Student: The target is the flagellar assembly factor FliW: MEIEIQTKPFGKMQISEKQILSFPEGLLGFEDYKKFALIEEEEESVFKWLQSVEEVDLAFVVIPPSLFKKEYKPLISEQELQGIGITDLEDGLMLVIVTVPGEDPALMTANMQGPILINKKTLLGKQFISRNESHSVREKILASAAVEMD

The starting design is a 72-residue minibinder: KRRAWLFILQLDDIPRFLFIFPTEDGKYWALKVRRVEESEKNLTEEELKELLKEGYKEYDENLDKFIWFPAQ

Predicted starting complex, target first:
Amino acid sequence: MEIEIQTKPFGKMQISEKQILSFPEGLLGFEDYKKFALIEEEEESVFKWLQSVEEVDLAFVVIPPSLFKKEYKPLISEQELQGIGITDLEDGLMLVIVTVPGEDPALMTANMQGPILINKKTLLGKQFISRNESHSVREKILASAAVEMD
Amino acid sequence: KRRAWLFILQLDDIPRFLFIFPTEDGKYWALKVRRVEESEKNLTEEELKELLKEGYKEYDENLDKFIWFPAQ
Repeated sequence: MEIEIQTKPFGKMQISEKQILSFPEGLLGFEDYKKFALIEEEEESVFKWLQSVEEVDLAFVVIPPSLFKKEYKPLISEQELQGIGITDLEDGLMLVIVTVPGEDPALMTANMQGPILINKKTLLGKQFISRNESHSVREKILASAAVEMD
Repeated sequence: KRRAWLFILQLDDIPRFLFIFPTEDGKYWALKVRRVEESEKNLTEEELKELLKEGYKEYDENLDKFIWFPAQ
């Protein structure tokens, strides 16, 4: 069954109920919003859109952290992971929130201390806090631009 | 500011172009990611600028095919 959602960047979209992720505890700072759609524009796009189905103005850009940091391993206990029904990090889809500042996209950062994991079978998700003190909430992803134009 | 950007990055050991364009309202960035083709390896700076110009024209003509970020 498909439902219609509203988004600012893509407008009205039809999505499958199977694309709806459930976050029983919401996201940090947004605990009242418990259902999100994960939108992927193209297969080769590495950035994904995590859109609240309850609030059109609430959406996040996310990316799998392993794409730019191969050895990224957040420190999350097995007890914490069982809150979304998984036992290993590899059982979940892992995403981090990306911030793009308005003046300089080269300063794009990812929150490596607050990874989101989603149980691929149940679609339950939670944002965790990694106990690895080396992880940054504002880790830069990009180097200098190859070229730019006004 | 209305600056367009082109980055080349290795994601999972695959080189990719990342195109980033400002939206007209200044509230978002439009992003497109694609693989670097064999014919596109070792492009000069001028060739990369031409690629960015072509990408901007495609973006302007096909707005619904790009992923959008909030410009915060």

How does it sit?

Tutor: All structures and outcomes here are computed, with nothing measured experimentally. The binder's first strand pairs with target Ala146, Val147 and Met149 through backbone hydrogen bonds. Its third and fourth strands cover a hydrophobic surface around target Phe47, Val61 and Val100. This design is our first reference.

Student: Is there any binding benefit from L48W with P70I?

Tutor: None, the pair is a predicted liability. Binder Trp48 adds target Ala146 to its contact with Val147, but Ile70 loses the proline's packing against target Trp49. Either mutation could be responsible.

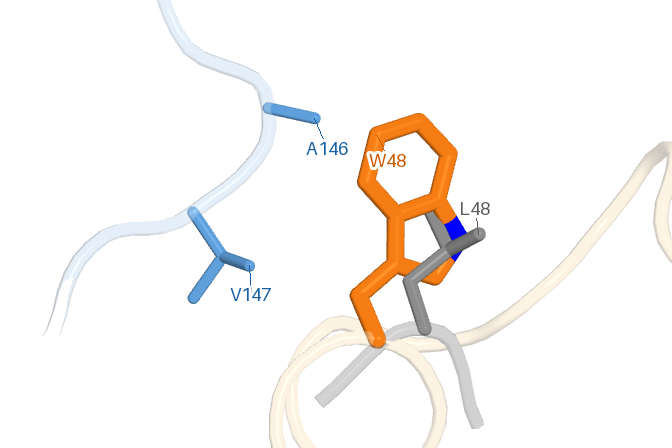
L48W beside target Ala146 and Val147, with the old side chain gray, the new one orange and target residues blue. In every panel, a dashed line is a polar contact in that particular model; the text follows the consensus of the predictions, so the two can differ.

Student: Will L31M with F69A let the binder engage FliW more strongly?

Tutor: Yes, far more strongly in the prediction. Binder Met31 keeps target Phe47 and adds Met108, while Ala69 keeps target Val61 and Val100 but leaves Phe47 and Val98. The phenylalanine may have crowded this patch. Both mutations enter the reference.

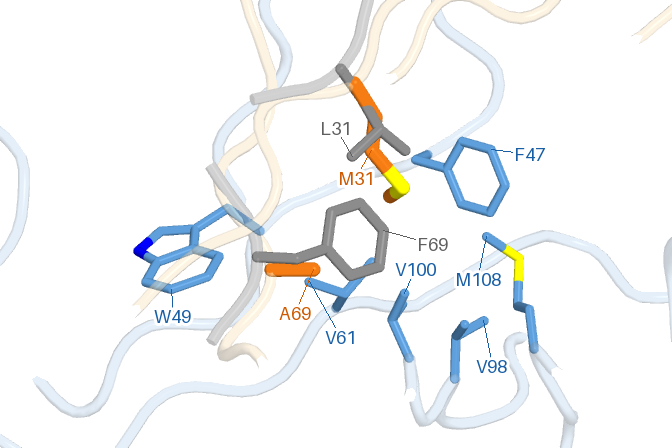
F69A and L31M among target Phe47, Val61, Val98, Val100 and Met108.

Student: Could I67L with W68P boost affinity?

Tutor: No, predicted binding drops. Binder Leu67 loses the isoleucine's contacts with target Trp49 and Val61. Binder Pro68 still meets target Pro9 and Phe10, but proline lacks a backbone NH and may distort the fourth strand.

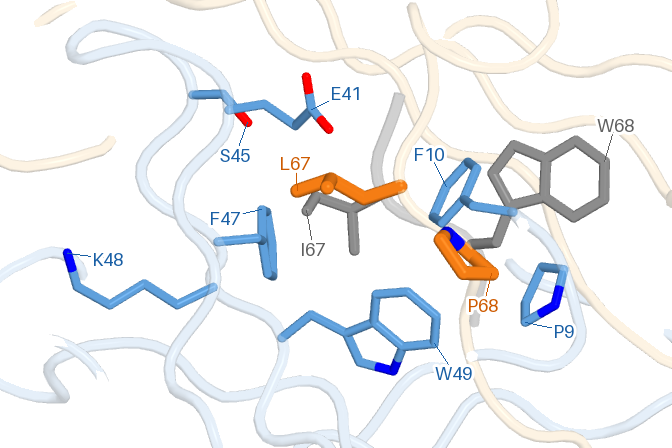
I67L and W68P near target Pro9, Phe10, Glu41, Phe47 and Trp49.

Student: Would a candidate with W5V and D64M bind more weakly than the reference, or more strongly?

Tutor: Far more weakly, by prediction. In the binder's first strand, Val5 retains target Glu148 but loses Pro105 and Ala145, which the broad tryptophan covers. Binder Met64 reaches from its loop to target Phe47 and Trp49, and the binder shifts position.

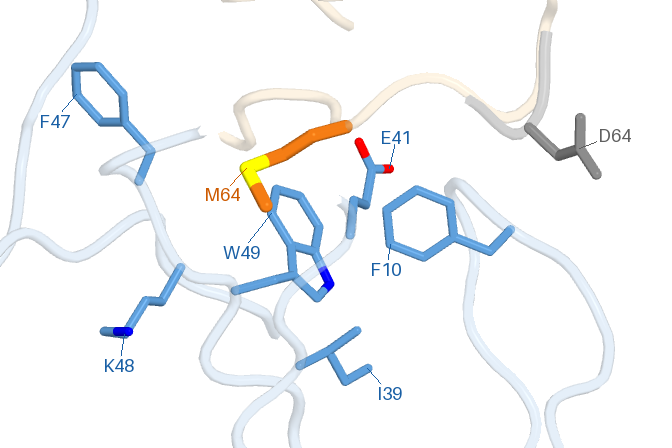
D64M near target Phe10, Glu41, Phe47 and Trp49, with the old binder laid onto the new pose.

Student: Does binding benefit from W5R with L18F?

Tutor: No, they are a large predicted liability. Binder Arg5 keeps the tryptophan's partners and adds salt bridges to target Asp104 and Glu148, while Phe18 meets target Phe47 and Leu142 as leucine does. These contacts don't explain so large a loss.

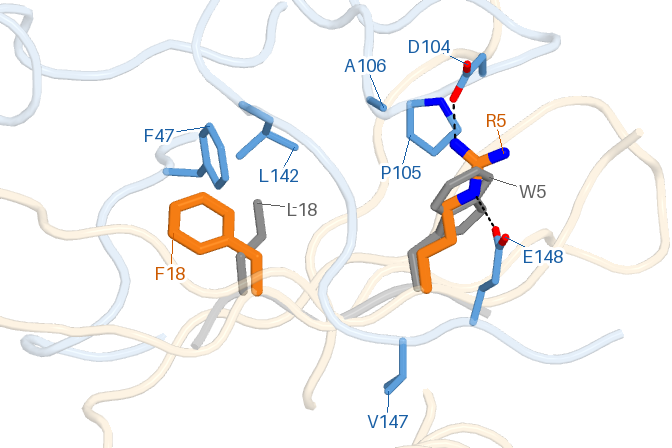
W5R and L18F with target Phe47, Asp104, Pro105, Leu142 and Glu148.

Student: Will L11I with A71Y strengthen the binder's hold?

Tutor: No, the modelled hold is weaker. Binder Ile11 loses target Phe68, and the adjoining loop loses its hydrogen bond to target Leu67 and salt bridge to Lys70. Leucine's shape may fit better there, although binder Tyr71, now against target Gly102, could share the blame.

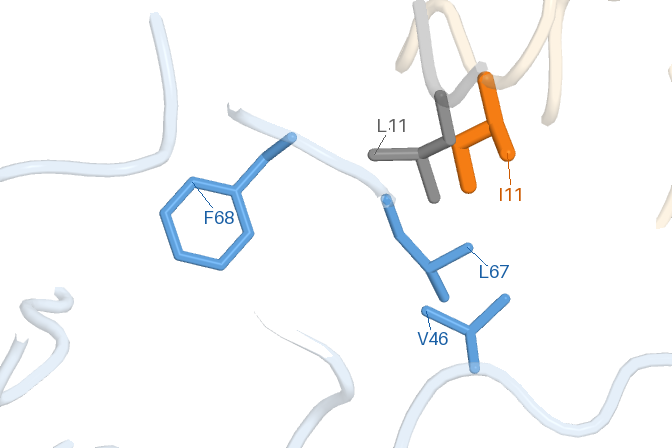
L11I beside target Val46, Leu67 and Phe68.

Student: Could W29Y, W68Y and A71I raise affinity?

Tutor: No, it is expected to stay level. Binder Tyr29 still covers target Val100, Gly102 and Pro105, and Tyr68 keeps target Pro9 and Phe10 while adding Trp49. Binder Ile71 rests on target Gly102. Tyrosine seems an adequate substitute for both tryptophans.

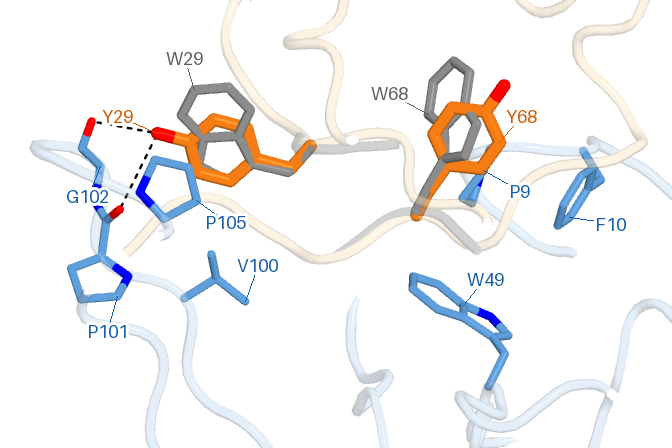
W29Y and W68Y with target Pro9, Phe10, Trp49, Val100 and Pro105.

Student: Would W29Y, W68F and A71I bind more weakly or more strongly?

Tutor: Probably more weakly, though the prediction is uncertain. Binder Phe68 keeps target Pro9 and Phe10 without the tyrosine's reach to Trp49. Only a hydroxyl separates this candidate from the previous one, so that group may help.

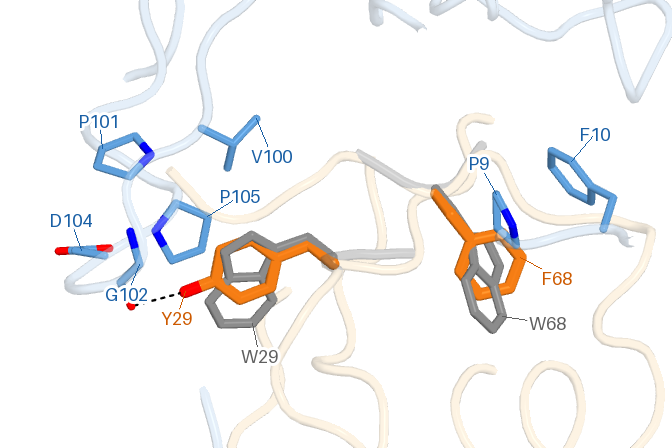
W29Y and W68F with target Pro9, Phe10, Val100 and Pro105.

Student: Any benefit from M31L, D64S and I67L?

Tutor: No benefit and no harm are predicted. Binder Leu31 only grazes target Phe47 and Met108, Ser64 keeps target Phe10, and Leu67 holds target Phe47, Trp49 and Val61. This hints that F69A matters more than L31M, and that proline causes the earlier I67L and W68P loss, though neither is isolated.

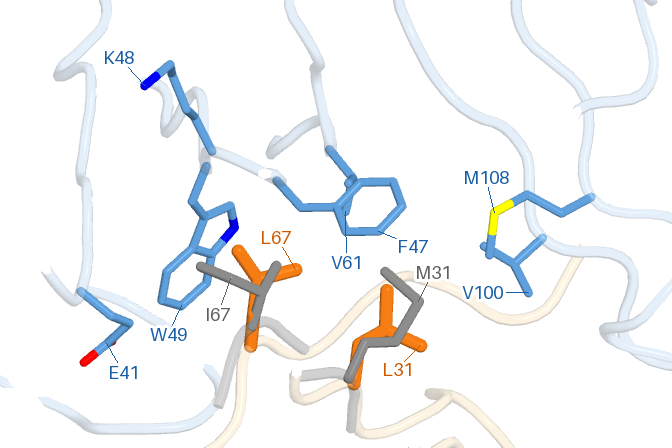
I67L and M31L among target Phe47, Trp49, Val61 and Met108.

Student: Will F7M with L63I engage the target more strongly?

Tutor: No, about as strongly, as modelled. Binder Met7 keeps target Ala106 but trades Leu142, Ser144 and Ala145 for Ala143 and Ala146. The strand's backbone bonding changes too, so gains may offset losses. Binder position 63 hardly reaches target Phe10 either way.

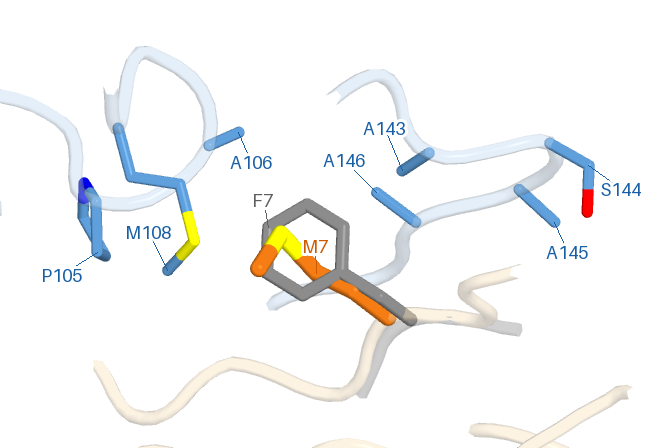
F7M beside target Ala106 and Ala143 through Ala146.

Student: Could A4Q, W29Y and I67Q boost binding?

Tutor: No, predicted binding falls sharply. Binder Gln4 keeps its backbone bond to target Met149, and Tyr29 keeps the tryptophan's packing. Binder Gln67 gains hydrogen bonds but gives up packing against target Phe47, Trp49 and Val61. A polar amide plausibly suits that oily patch poorly.

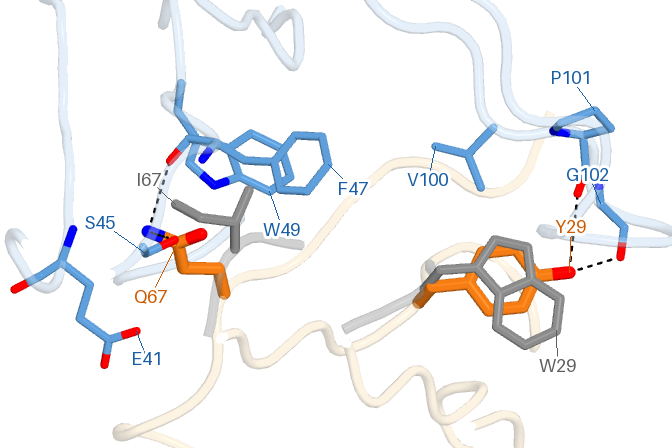
I67Q and W29Y near target Glu41, Ser45, Phe47, Trp49 and Val100.

Student: Would I8R, W29L and I67F make binding weaker or stronger?

Tutor: Probably neither, as the predictions are roughly equal. Binder Phe67 preserves the hydrophobic contact with target Phe47, Trp49 and Val61. Binder Leu29 loses target Pro105 and Arg8 withdraws from target Ala146, with no evident net cost.

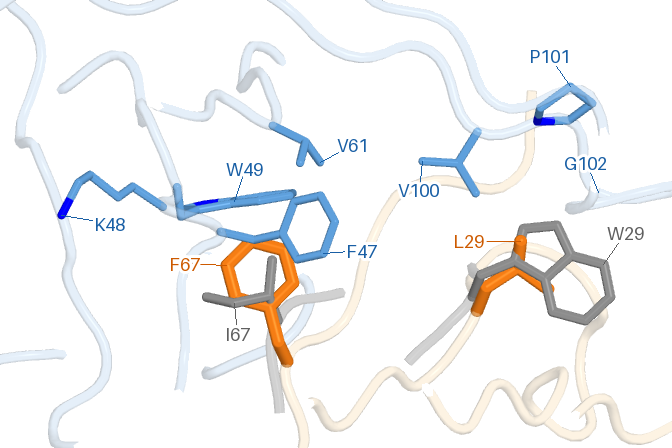
I67F and W29L with target Phe47, Trp49, Val61, Val100 and Gly102.

Student: Is anything gained from L9M with D64S?

Tutor: Yes, a slight predicted benefit. Binder Met9 settles against target Leu142, which leucine scarcely reaches, perhaps because methionine is longer and more flexible. Binder Ser64 leaves target Phe10 and just brushes Glu41. Both mutations join the reference.

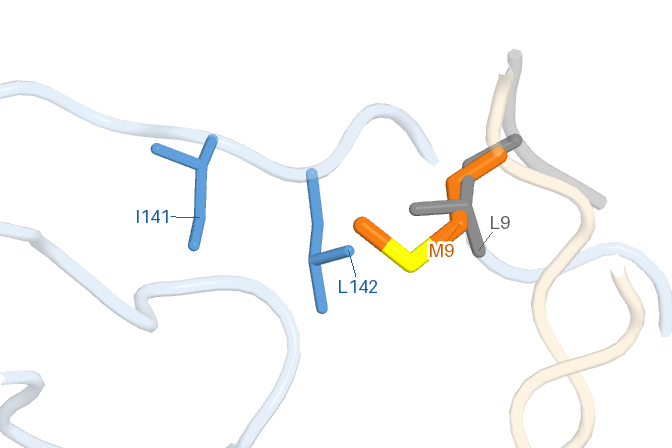
L9M beside target Ile141 and Leu142.

Student: Will A4L with A71V tighten the interaction?

Tutor: No, its computed strength is about the same. Binder Leu4 adds packing to its backbone bond with target Met149, while Val71, like alanine, only skims target Val100 and Gly102. Contacts lost elsewhere, including binder Ala69 with target Val100, may cancel any gain.

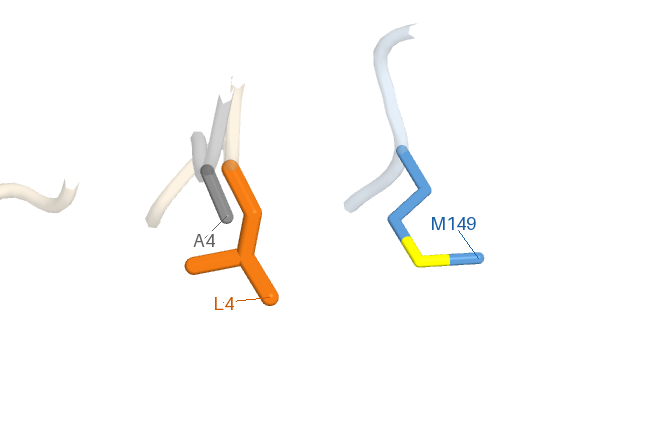
A4L beside target Met149.

Student: Could F7A with M9L improve affinity?

Tutor: No, lower affinity is expected. Binder Ala7 keeps target Leu142 but loses Ala106, Ser144 and Ala145, and the strand loses a backbone bond to target Ala146. Binder Leu9 touches target Phe47 and Leu142, apparently without making up for the missing ring.

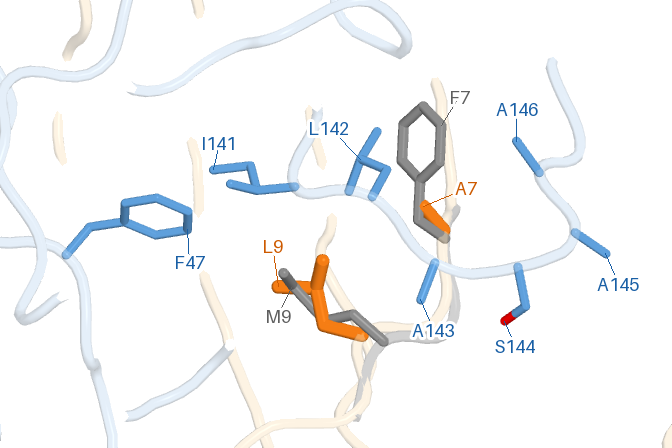
F7A and M9L near target Phe47 and Leu142 through Ala146.

Student: Would F7T with S64W bind more weakly or more strongly?

Tutor: Far more weakly, according to the prediction. Binder Thr7 hydrogen-bonds to the backbone of target Ser144 but loses most of the ring's packing. Binder Trp64 presses against target Glu41, Glu42 and Ser45, and the pose moves, as it does with Met64. Bulk in that loop may displace the binder.

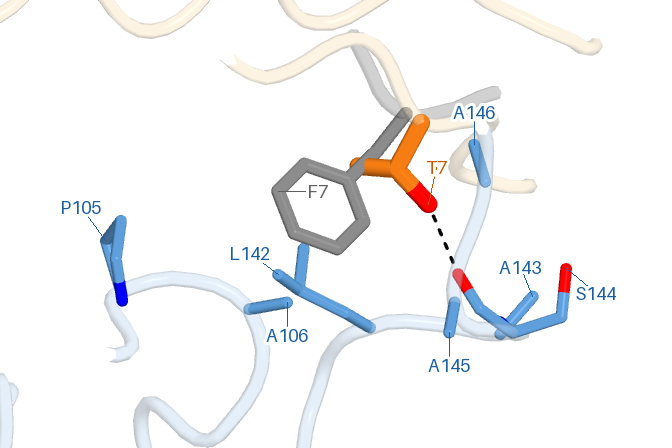
F7T near target Ala106, Leu142, Ser144 and Ala145.

Student: Any binding benefit from R2P, A4L and D60L?

Tutor: Yes, a predicted benefit, and all three enter the reference. Binder Leu4 again lies against target Met149, but Pro2 has little contact and Leu60, in the helix, has no consistent partner. Since the earlier A4L candidate stays level, contacts alone don't explain this gain.

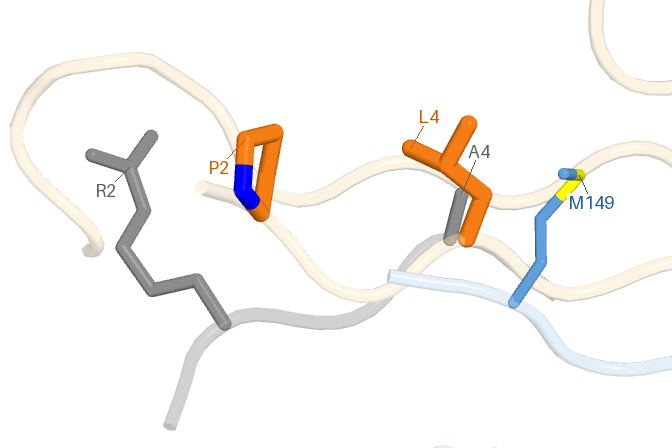
A4L and R2P beside target Met149.

Student: Which candidate comes out best overall?

Tutor: The one carrying R2P, A4L, L9M, L31M, D60L, D64S and F69A. It has a confidently modelled interface and is predicted to bind far better than the start.

Its sequence is: KPRLWLFIMQLDDIPRFLFIFPTEDGKYWAMKVRRVEESEKNLTEEELKELLKEGYKEYLENLSKFIWAPAQ

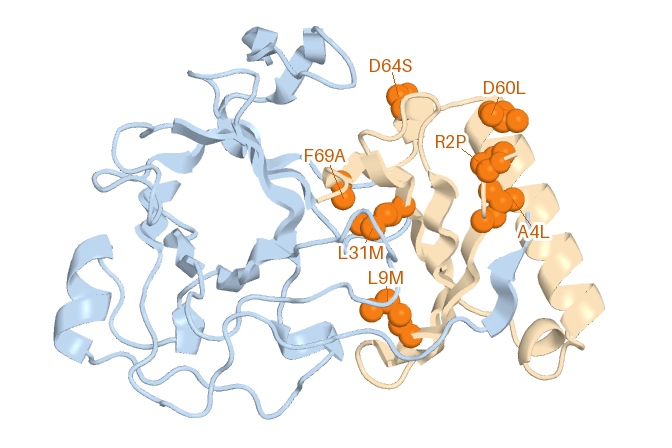
The final complex, with the target pale blue, the binder pale orange and side chains that differ from the start as orange spheres.

Student: So what does FliW want from a binder?

Tutor: The predictions favor a first strand whose Leu4 and Leu6 pair with the backbone of the target's tail. Substantial hydrophobic side chains support it: Trp5 on target Pro105, phenylalanine or methionine at 7 by target Ala106, Met9 on target Leu142, and Leu11 on target Phe68. Salt bridges add to this, such as binder Asp13 with target Lys70.

Around target Phe47, Val61 and Val100, they favor a small alanine at binder position 69 and isoleucine, leucine or phenylalanine at 67. Tryptophan or tyrosine suits binder position 68, over target Pro9 and Phe10, while binder position 29 accepts tryptophan, tyrosine or leucine.

They disfavor binders with valine or arginine at 5, small residues at 7, bulky ones at 64, glutamine at 67 or proline at 68. Because these mutations all come in combinations, each preference remains an inference.